# Mutating a nanobody against a spore coat protein U/FanG domain

The target is a spore coat protein U/FanG domain-containing protein from unclassified Betaproteobacteria, and the binder is a 117-residue nanobody. Every structure and binding change described here comes from computation, not from experiment.

Target sequence: MIRYFTKAAFFVASTFASAAFSASCTVSAPTLNFGSYDPLSFTANDSSTNIVVTCSRTVTTGTENVSYSLSLSAGTGTFSARTMLRGATPLIYNLYTTALRDAASVWGDGTGGSITLSASLRPLNASFSTRTANHALYGRIAPRQDVPVGAYAASVVLTINY

Starting nanobody: QVQLQESGGGLVQAGGSLRLSCAASGSSISDYVMGWYRQAPGKQRELVAVIAGGVTNYADSVKGRFTISRDNAKNTVYLQMDSLRPEDTAVYYCNARTLRGGYKSYWGQGTQVTVSS

Residues are numbered sequentially along each chain, not by an antibody scheme. The nanobody sits on a patch of strands and loops. Val33 in CDR1 rests on the target's Thr83 and Ile92, while framework Leu47 and the CDR2 residues Val50, Ala52, Val55 and Asn57 cover target residues Thr76, Gly77 and Ala88 to Pro90.

In CDR3, Arg97, Leu99 and Tyr103 gather around the target's Ile92. Arg97 hydrogen-bonds to the target's Pro90 backbone, and Leu99 and Arg100 to its Ser80. Each trial is compared with the working design, the best one so far.

## Trial 1: Leu99→Phe

With Leu99→Phe in CDR3, the modelled interface improves. Phenylalanine keeps leucine's backbone hydrogen bond to the target's Ser80 and its packing on Ile92, Tyr93 and Ala142. It also reaches Arg140 and Ile141, and its backbone bonds to Asn94.

Nearby, the binder's Thr98 gains a bond to the target's Ser80, and Arg100 one to Tyr96, although Val55 eases off Thr76. The flat ring probably fills this site better and settles the loop. Phe99 is carried forward.

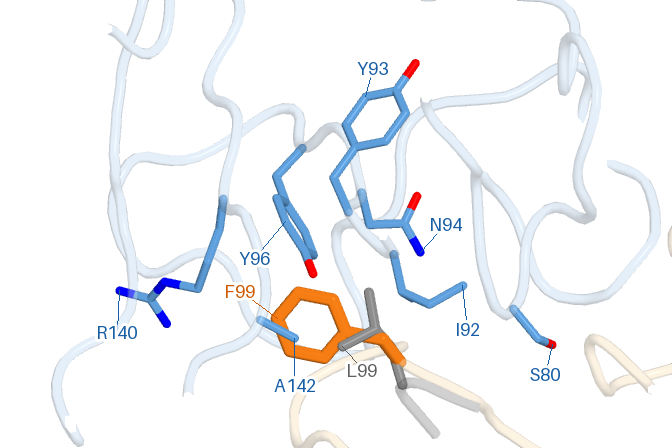
Leu99→Phe among target residues including Ser80, Ile92 and Arg140, with the old side chain gray, the new one orange and the target blue. Dashes in these pictures mark polar contacts in a single prediction; the text follows the consensus of the predictions, so the two can differ.

## Trial 2: Tyr103→His

The CDR3 mutation Tyr103→His is predicted to bind far more weakly. Histidine still meets the target's Ala142 and Gln145 but loses Ile92. A smaller, more polar ring is probably a poor cover for that hydrophobic side chain. Tyr103 stays.

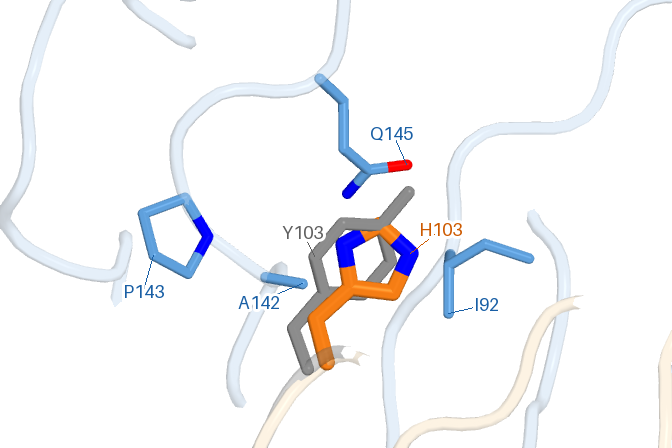
Tyr103→His beside the target's Ile92, Ala142 and Gln145.

## Trial 3: Asn57→Trp

Asn57→Trp, in CDR2, underperforms in silico. Tryptophan keeps the contact with the target's Ala88 and adds packing and a hydrogen bond to Thr89. However, the binder's Leu47 loses Ala88 and its Tyr103 loses Gln145. The bulky ring may shift the whole nanobody, costing more than it gains, and Asn57 is retained.

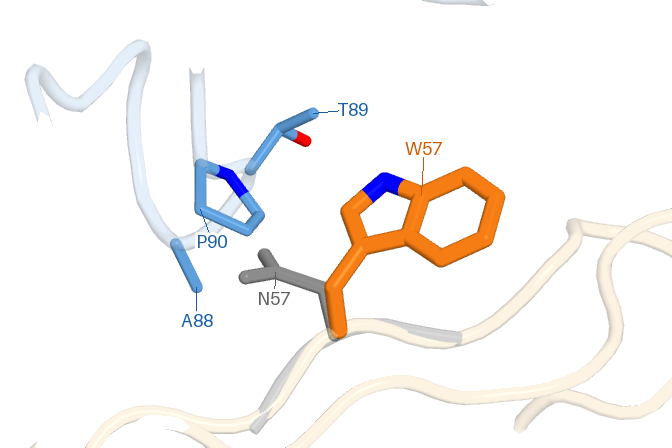
Asn57→Trp near the target's Ala88, Thr89 and Pro90, with the old binder laid onto the new pose.

## Trial 4: Val55→Thr

After Val55→Thr in CDR2, the modelled interaction gets stronger. Both residues only graze the target's Thr76, so contacts do not explain the gain. Threonine has a similar shape, and its hydroxyl may suit a partly exposed edge. Thr55 joins the working design.

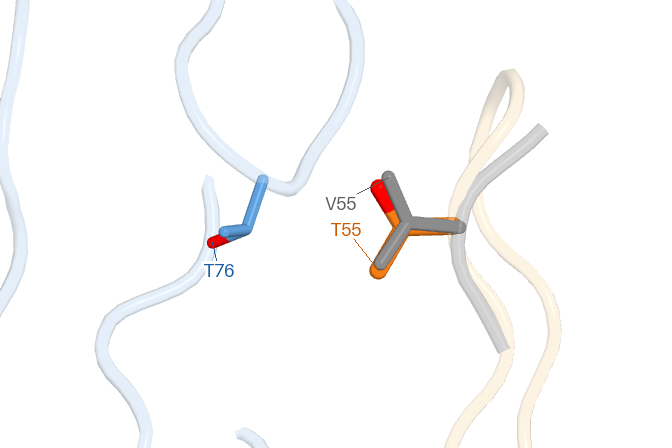
Val55→Thr next to the target's Thr76.

## Trial 5: Phe99→Trp

Phe99→Trp makes the nanobody much less likely to bind, by the model. Tryptophan packs on much the same target residues, but the backbone bonds to Ser80 and Asn94 disappear, as do those from the binder's Thr98 and Arg100 to the target's Ser80 and Tyr96. The larger ring seems to push the loop out of position, and minor packing gains elsewhere do not compensate. Phe99 remains.

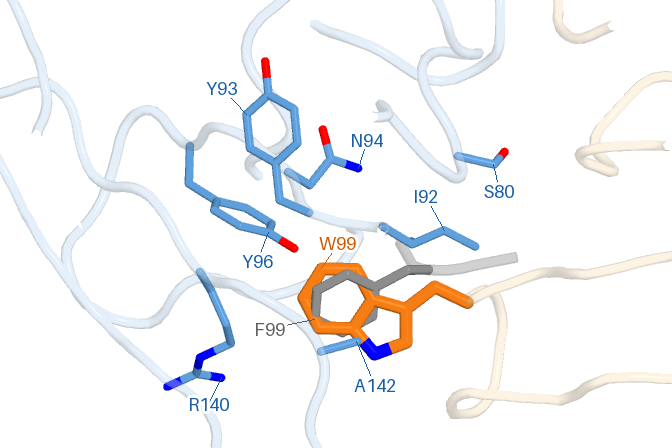
Phe99→Trp amid target residues including Ser80, Ile92 and Asn94.

## Trial 6: Thr98→Ile

Thr98→Ile, in CDR3, leaves predicted binding about the same. A hydrogen bond to the target's Ser80 backbone gives way to packing on that residue, apparently an even trade. The mutation is not adopted here.

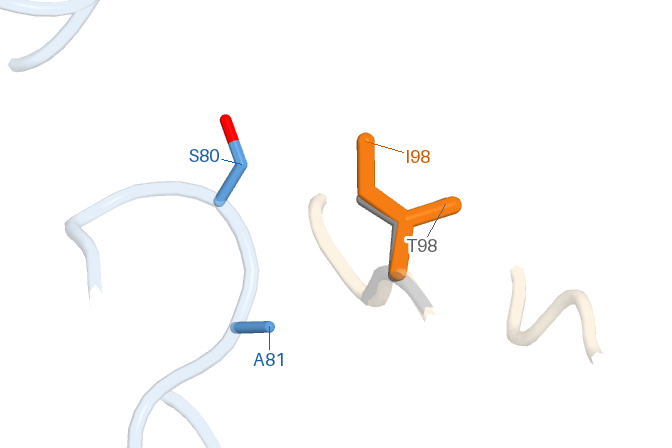
Thr98→Ile beside the target's Ser80 and Ala81.

## Trial 7: Phe99→Pro

The modelled interface deteriorates sharply with Phe99→Pro. Proline touches the target's Ser80, Ala81 and Ile92 but no longer reaches Tyr93, Arg140 or Ala142. The backbone bonds to Ser80 and Asn94 go, along with bonds made by the binder's Asp31, Thr98 and Arg100. Proline lacks a backbone NH and restricts the loop's shape, which probably compounds the loss of the aromatic ring. It is discarded.

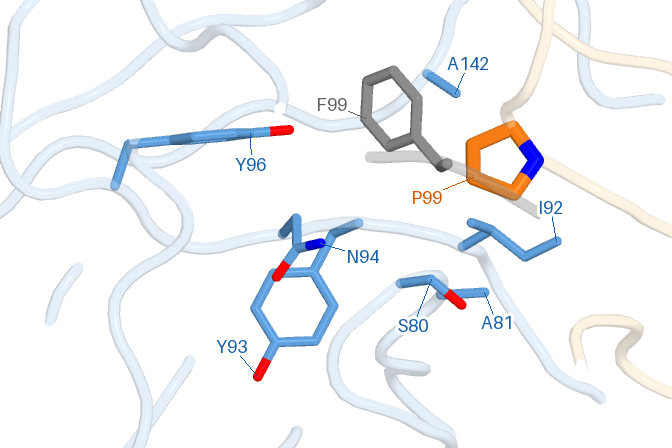
Phe99→Pro with target residues including Ser80, Ala81 and Ile92.

## Trial 8: Thr55→Leu/Phe99→Leu/Gly101→Pro

Together, Thr55→Leu/Phe99→Leu/Gly101→Pro underperform badly in silico. The model cannot place this nanobody reliably, so its contacts are unknown. Two mutations undo earlier gains, and proline may distort CDR3 where glycine skims the target's Tyr96 and Arg101 to Ala103. The effects cannot be separated, and none of the mutations is kept.

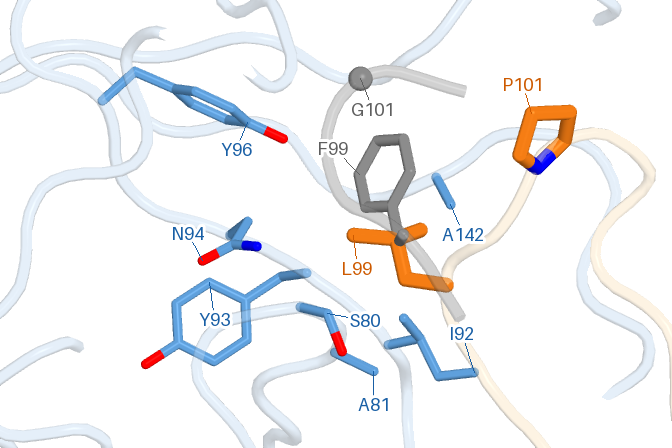
Phe99→Leu and Gly101→Pro near target residues including Ser80, Ile92 and Tyr96.

## Trial 9: Arg97→Phe

Much weaker binding is predicted for Arg97→Phe in CDR3. In the working design arginine packs on the target's Ile92, whereas the variant has no dependable pose. A rigid ring may not fit where a slender, flexible, charged chain does. Arg97 stays for the next trial.

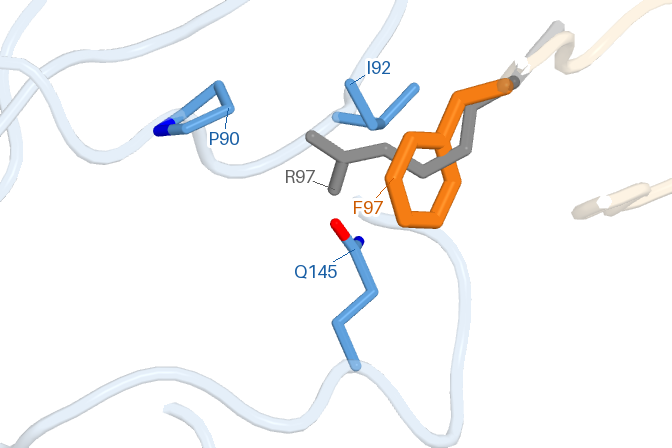
Arg97→Phe near the target's Pro90, Ile92 and Gln145.

## Trial 10: Tyr103→Phe

With Tyr103→Phe, the modelled interaction gets weaker. Phenylalanine still packs on the target's Ile92, Ala142 and Gln145, so the contacts offer no clear cause. The loss is milder than with histidine, suggesting that both tyrosine's six-membered ring and its hydroxyl contribute. Tyrosine is retained.

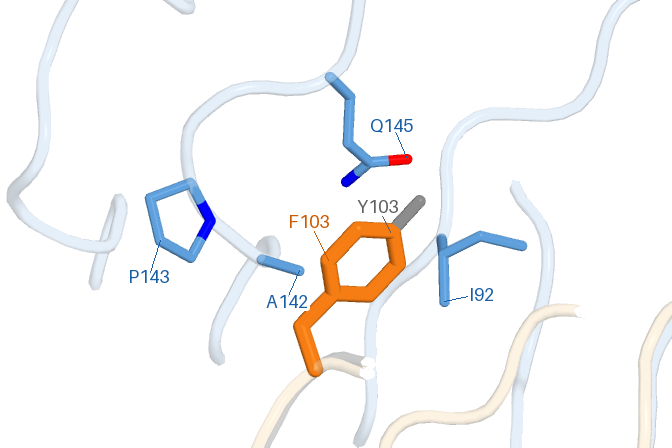
Tyr103→Phe against the target's Ile92, Ala142 and Gln145.

## Trial 11: Arg97→Lys/Thr98→Ile/Ser105→Asn

The CDR3 combination Arg97→Lys/Thr98→Ile/Ser105→Asn outperforms the working design in silico. Lysine preserves the positive charge and the packing on the target's Ile92, and isoleucine again swaps a bond to Ser80 for packing. Neither residue at binder position 105 touches the target steadily, but the binder's Arg100 gains a bond to the backbone of the target's Ala103.

Thr98→Ile was neutral alone, so the gain probably needs at least one of the other mutations, though neither can be singled out. All three are carried forward.

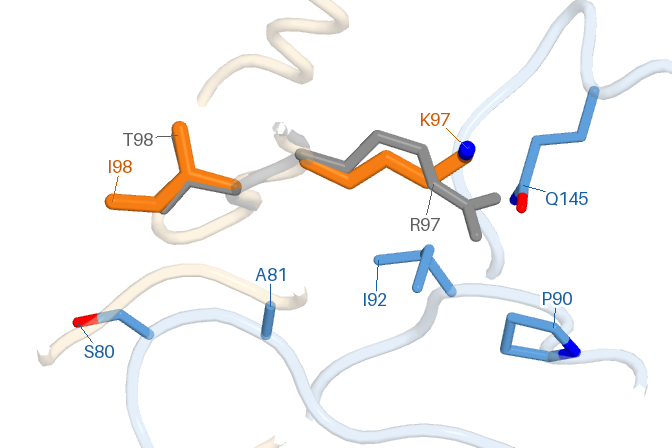
Arg97→Lys and Thr98→Ile beside target residues including Ser80, Pro90 and Ile92.

## Trial 12: Tyr58→Val

Tyr58→Val, in CDR2, makes no real difference to the modelled interface. Either side chain merely brushes the target's Ala88, so the ring probably contributes little there. Tyr58 is left in place.

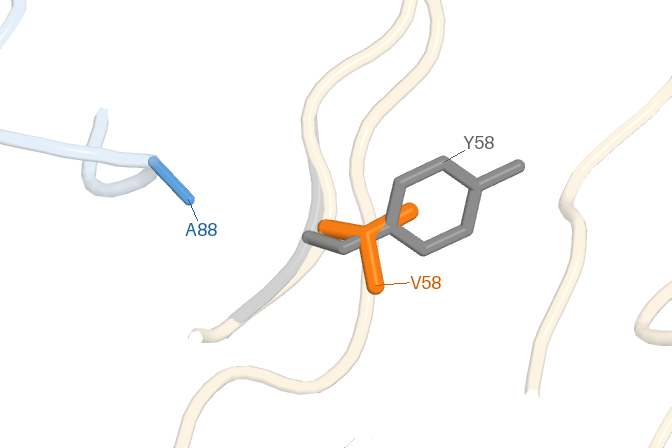
Tyr58→Val near the target's Ala88.

## Trial 13: Asp31→Glu

By the model, Asp31→Glu in CDR1 is about as likely to bind as the working design. Both residues bond through their backbone to the target's Thr78 and pack on Ser80. Glutamate adds a hydrogen bond to Ser80, but this may only repay the cost of ordering a longer chain. Asp31 stays.

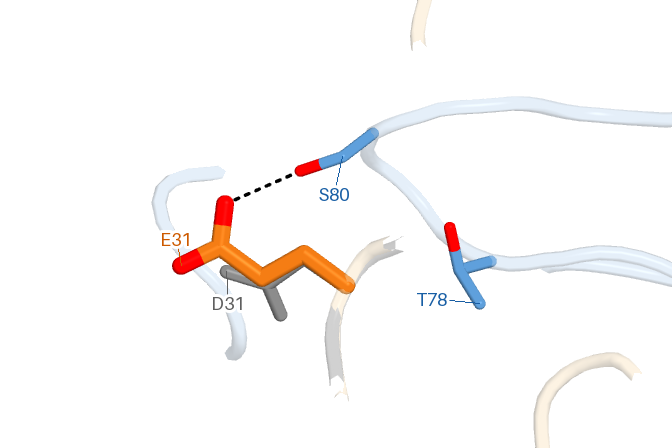
Asp31→Glu beside the target's Thr78 and Ser80.

## Trial 14: Gly101→Trp

The modelled interaction holds steady with Gly101→Trp in CDR3. Tryptophan packs on the target's Ala103, which glycine hardly reaches, but the binder's Arg100 loses its backbone bond to the target's Tyr96. The two effects may cancel, and glycine is kept.

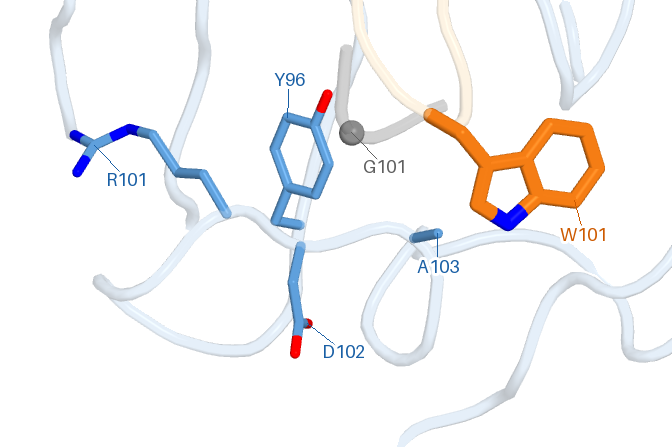
Gly101→Trp by the target's Tyr96, Arg101, Asp102 and Ala103.

## Trial 15: Ile98→Phe/Phe99→Tyr/Arg100→Ser

Ile98→Phe/Phe99→Tyr/Arg100→Ser is predicted to bind far more weakly. Phe98 still packs on the target's Ser80, and Tyr99 keeps most of phenylalanine's contacts. Serine, however, cannot match arginine's reach: it loses hydrogen bonds to the target's Ser80 and to the backbones of Ala103, Gly112 and Gly113, plus packing on Val106. That makes Arg100→Ser the likeliest cause, although it is not tested alone. The set is dropped.

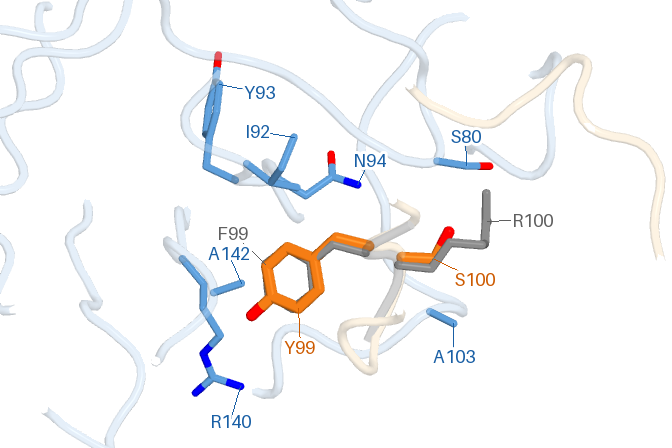
Phe99→Tyr and Arg100→Ser among target residues including Ser80, Ile92 and Ala103.

## Trial 16: Thr55→Val/Ile98→Thr/Phe99→Leu

The modelled interface deteriorates with Thr55→Val/Ile98→Thr/Phe99→Leu, which restores three starting residues. Val55 packs on the target's Thr76, but Thr98 makes only glancing contact with Ser80, and Leu99 falls short of Arg140 and Ala142. The binder's Arg100 also loses its bonds to the target's Tyr96 and Ala103. This agrees with the earlier gains from Phe99 and Thr55, without showing each one's share. The working design stands.

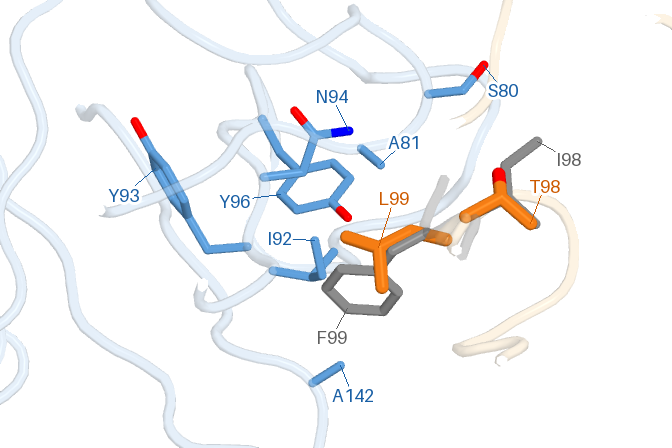
Phe99→Leu and Ile98→Thr with target residues including Ser80, Ile92 and Ala142.

## Trial 17: Gly101→Arg

Gly101→Arg performs about the same in silico. Like tryptophan, the new side chain packs on the target's Ala103 while the binder's Arg100 loses its backbone bond to Tyr96 on the target. Two very different large residues thus fit without evident benefit, and Gly101 remains.

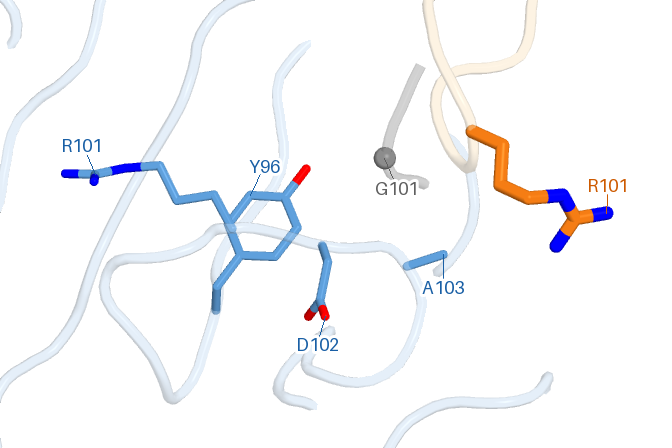
Gly101→Arg by the target's Tyr96, Arg101, Asp102 and Ala103.

## The final design

The best design is the one from trial 11, carrying Val55→Thr/Arg97→Lys/Thr98→Ile/Leu99→Phe/Ser105→Asn. It is predicted to bind far more tightly than the starting nanobody, and its interface is modelled with confidence.

Final nanobody: QVQLQESGGGLVQAGGSLRLSCAASGSSISDYVMGWYRQAPGKQRELVAVIAGGTTNYADSVKGRFTISRDNAKNTVYLQMDSLRPEDTAVYYCNAKIFRGGYKNYWGQGTQVTVSS

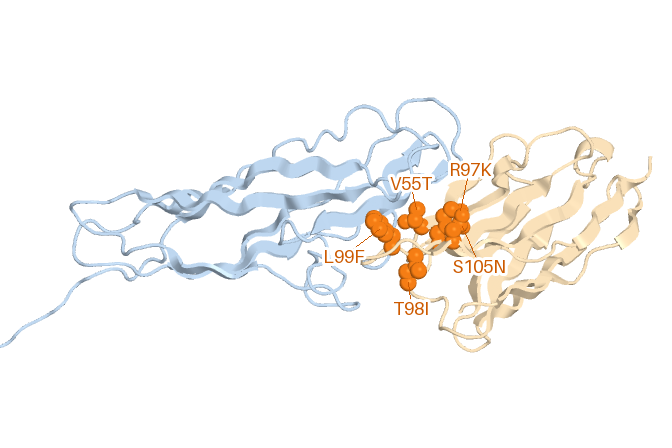
The final complex, with the target pale blue, the binder pale orange and the side chains that differ from the start as orange spheres.

## What this target wants from a binder

The predictions favor a CDR3 that surrounds the target's Ile92 while pairing its backbone with Ser80. At binder position 99 they prefer phenylalanine, which reaches Arg140 and Ala142 without disturbing that pairing. They prefer tyrosine at 103 and a flexible, positively charged chain at 97. Arginine at 100 appears valuable for reaching backbone groups in the target's loops, though that evidence comes from a combined trial.

Around this core, the binder's Val33, Leu47, Val50, Ala52 and Asn57 supply packing, and threonine is favored over valine at 55. Positions 31, 58, 98 and 101 accept the single mutations tried with little predicted change.

The model disfavors tryptophan or proline at 99, phenylalanine at 97, histidine or phenylalanine at 103, and tryptophan at 57. Added bulk is not rewarded when it costs the loop's backbone hydrogen bonds or the packing of its neighbors.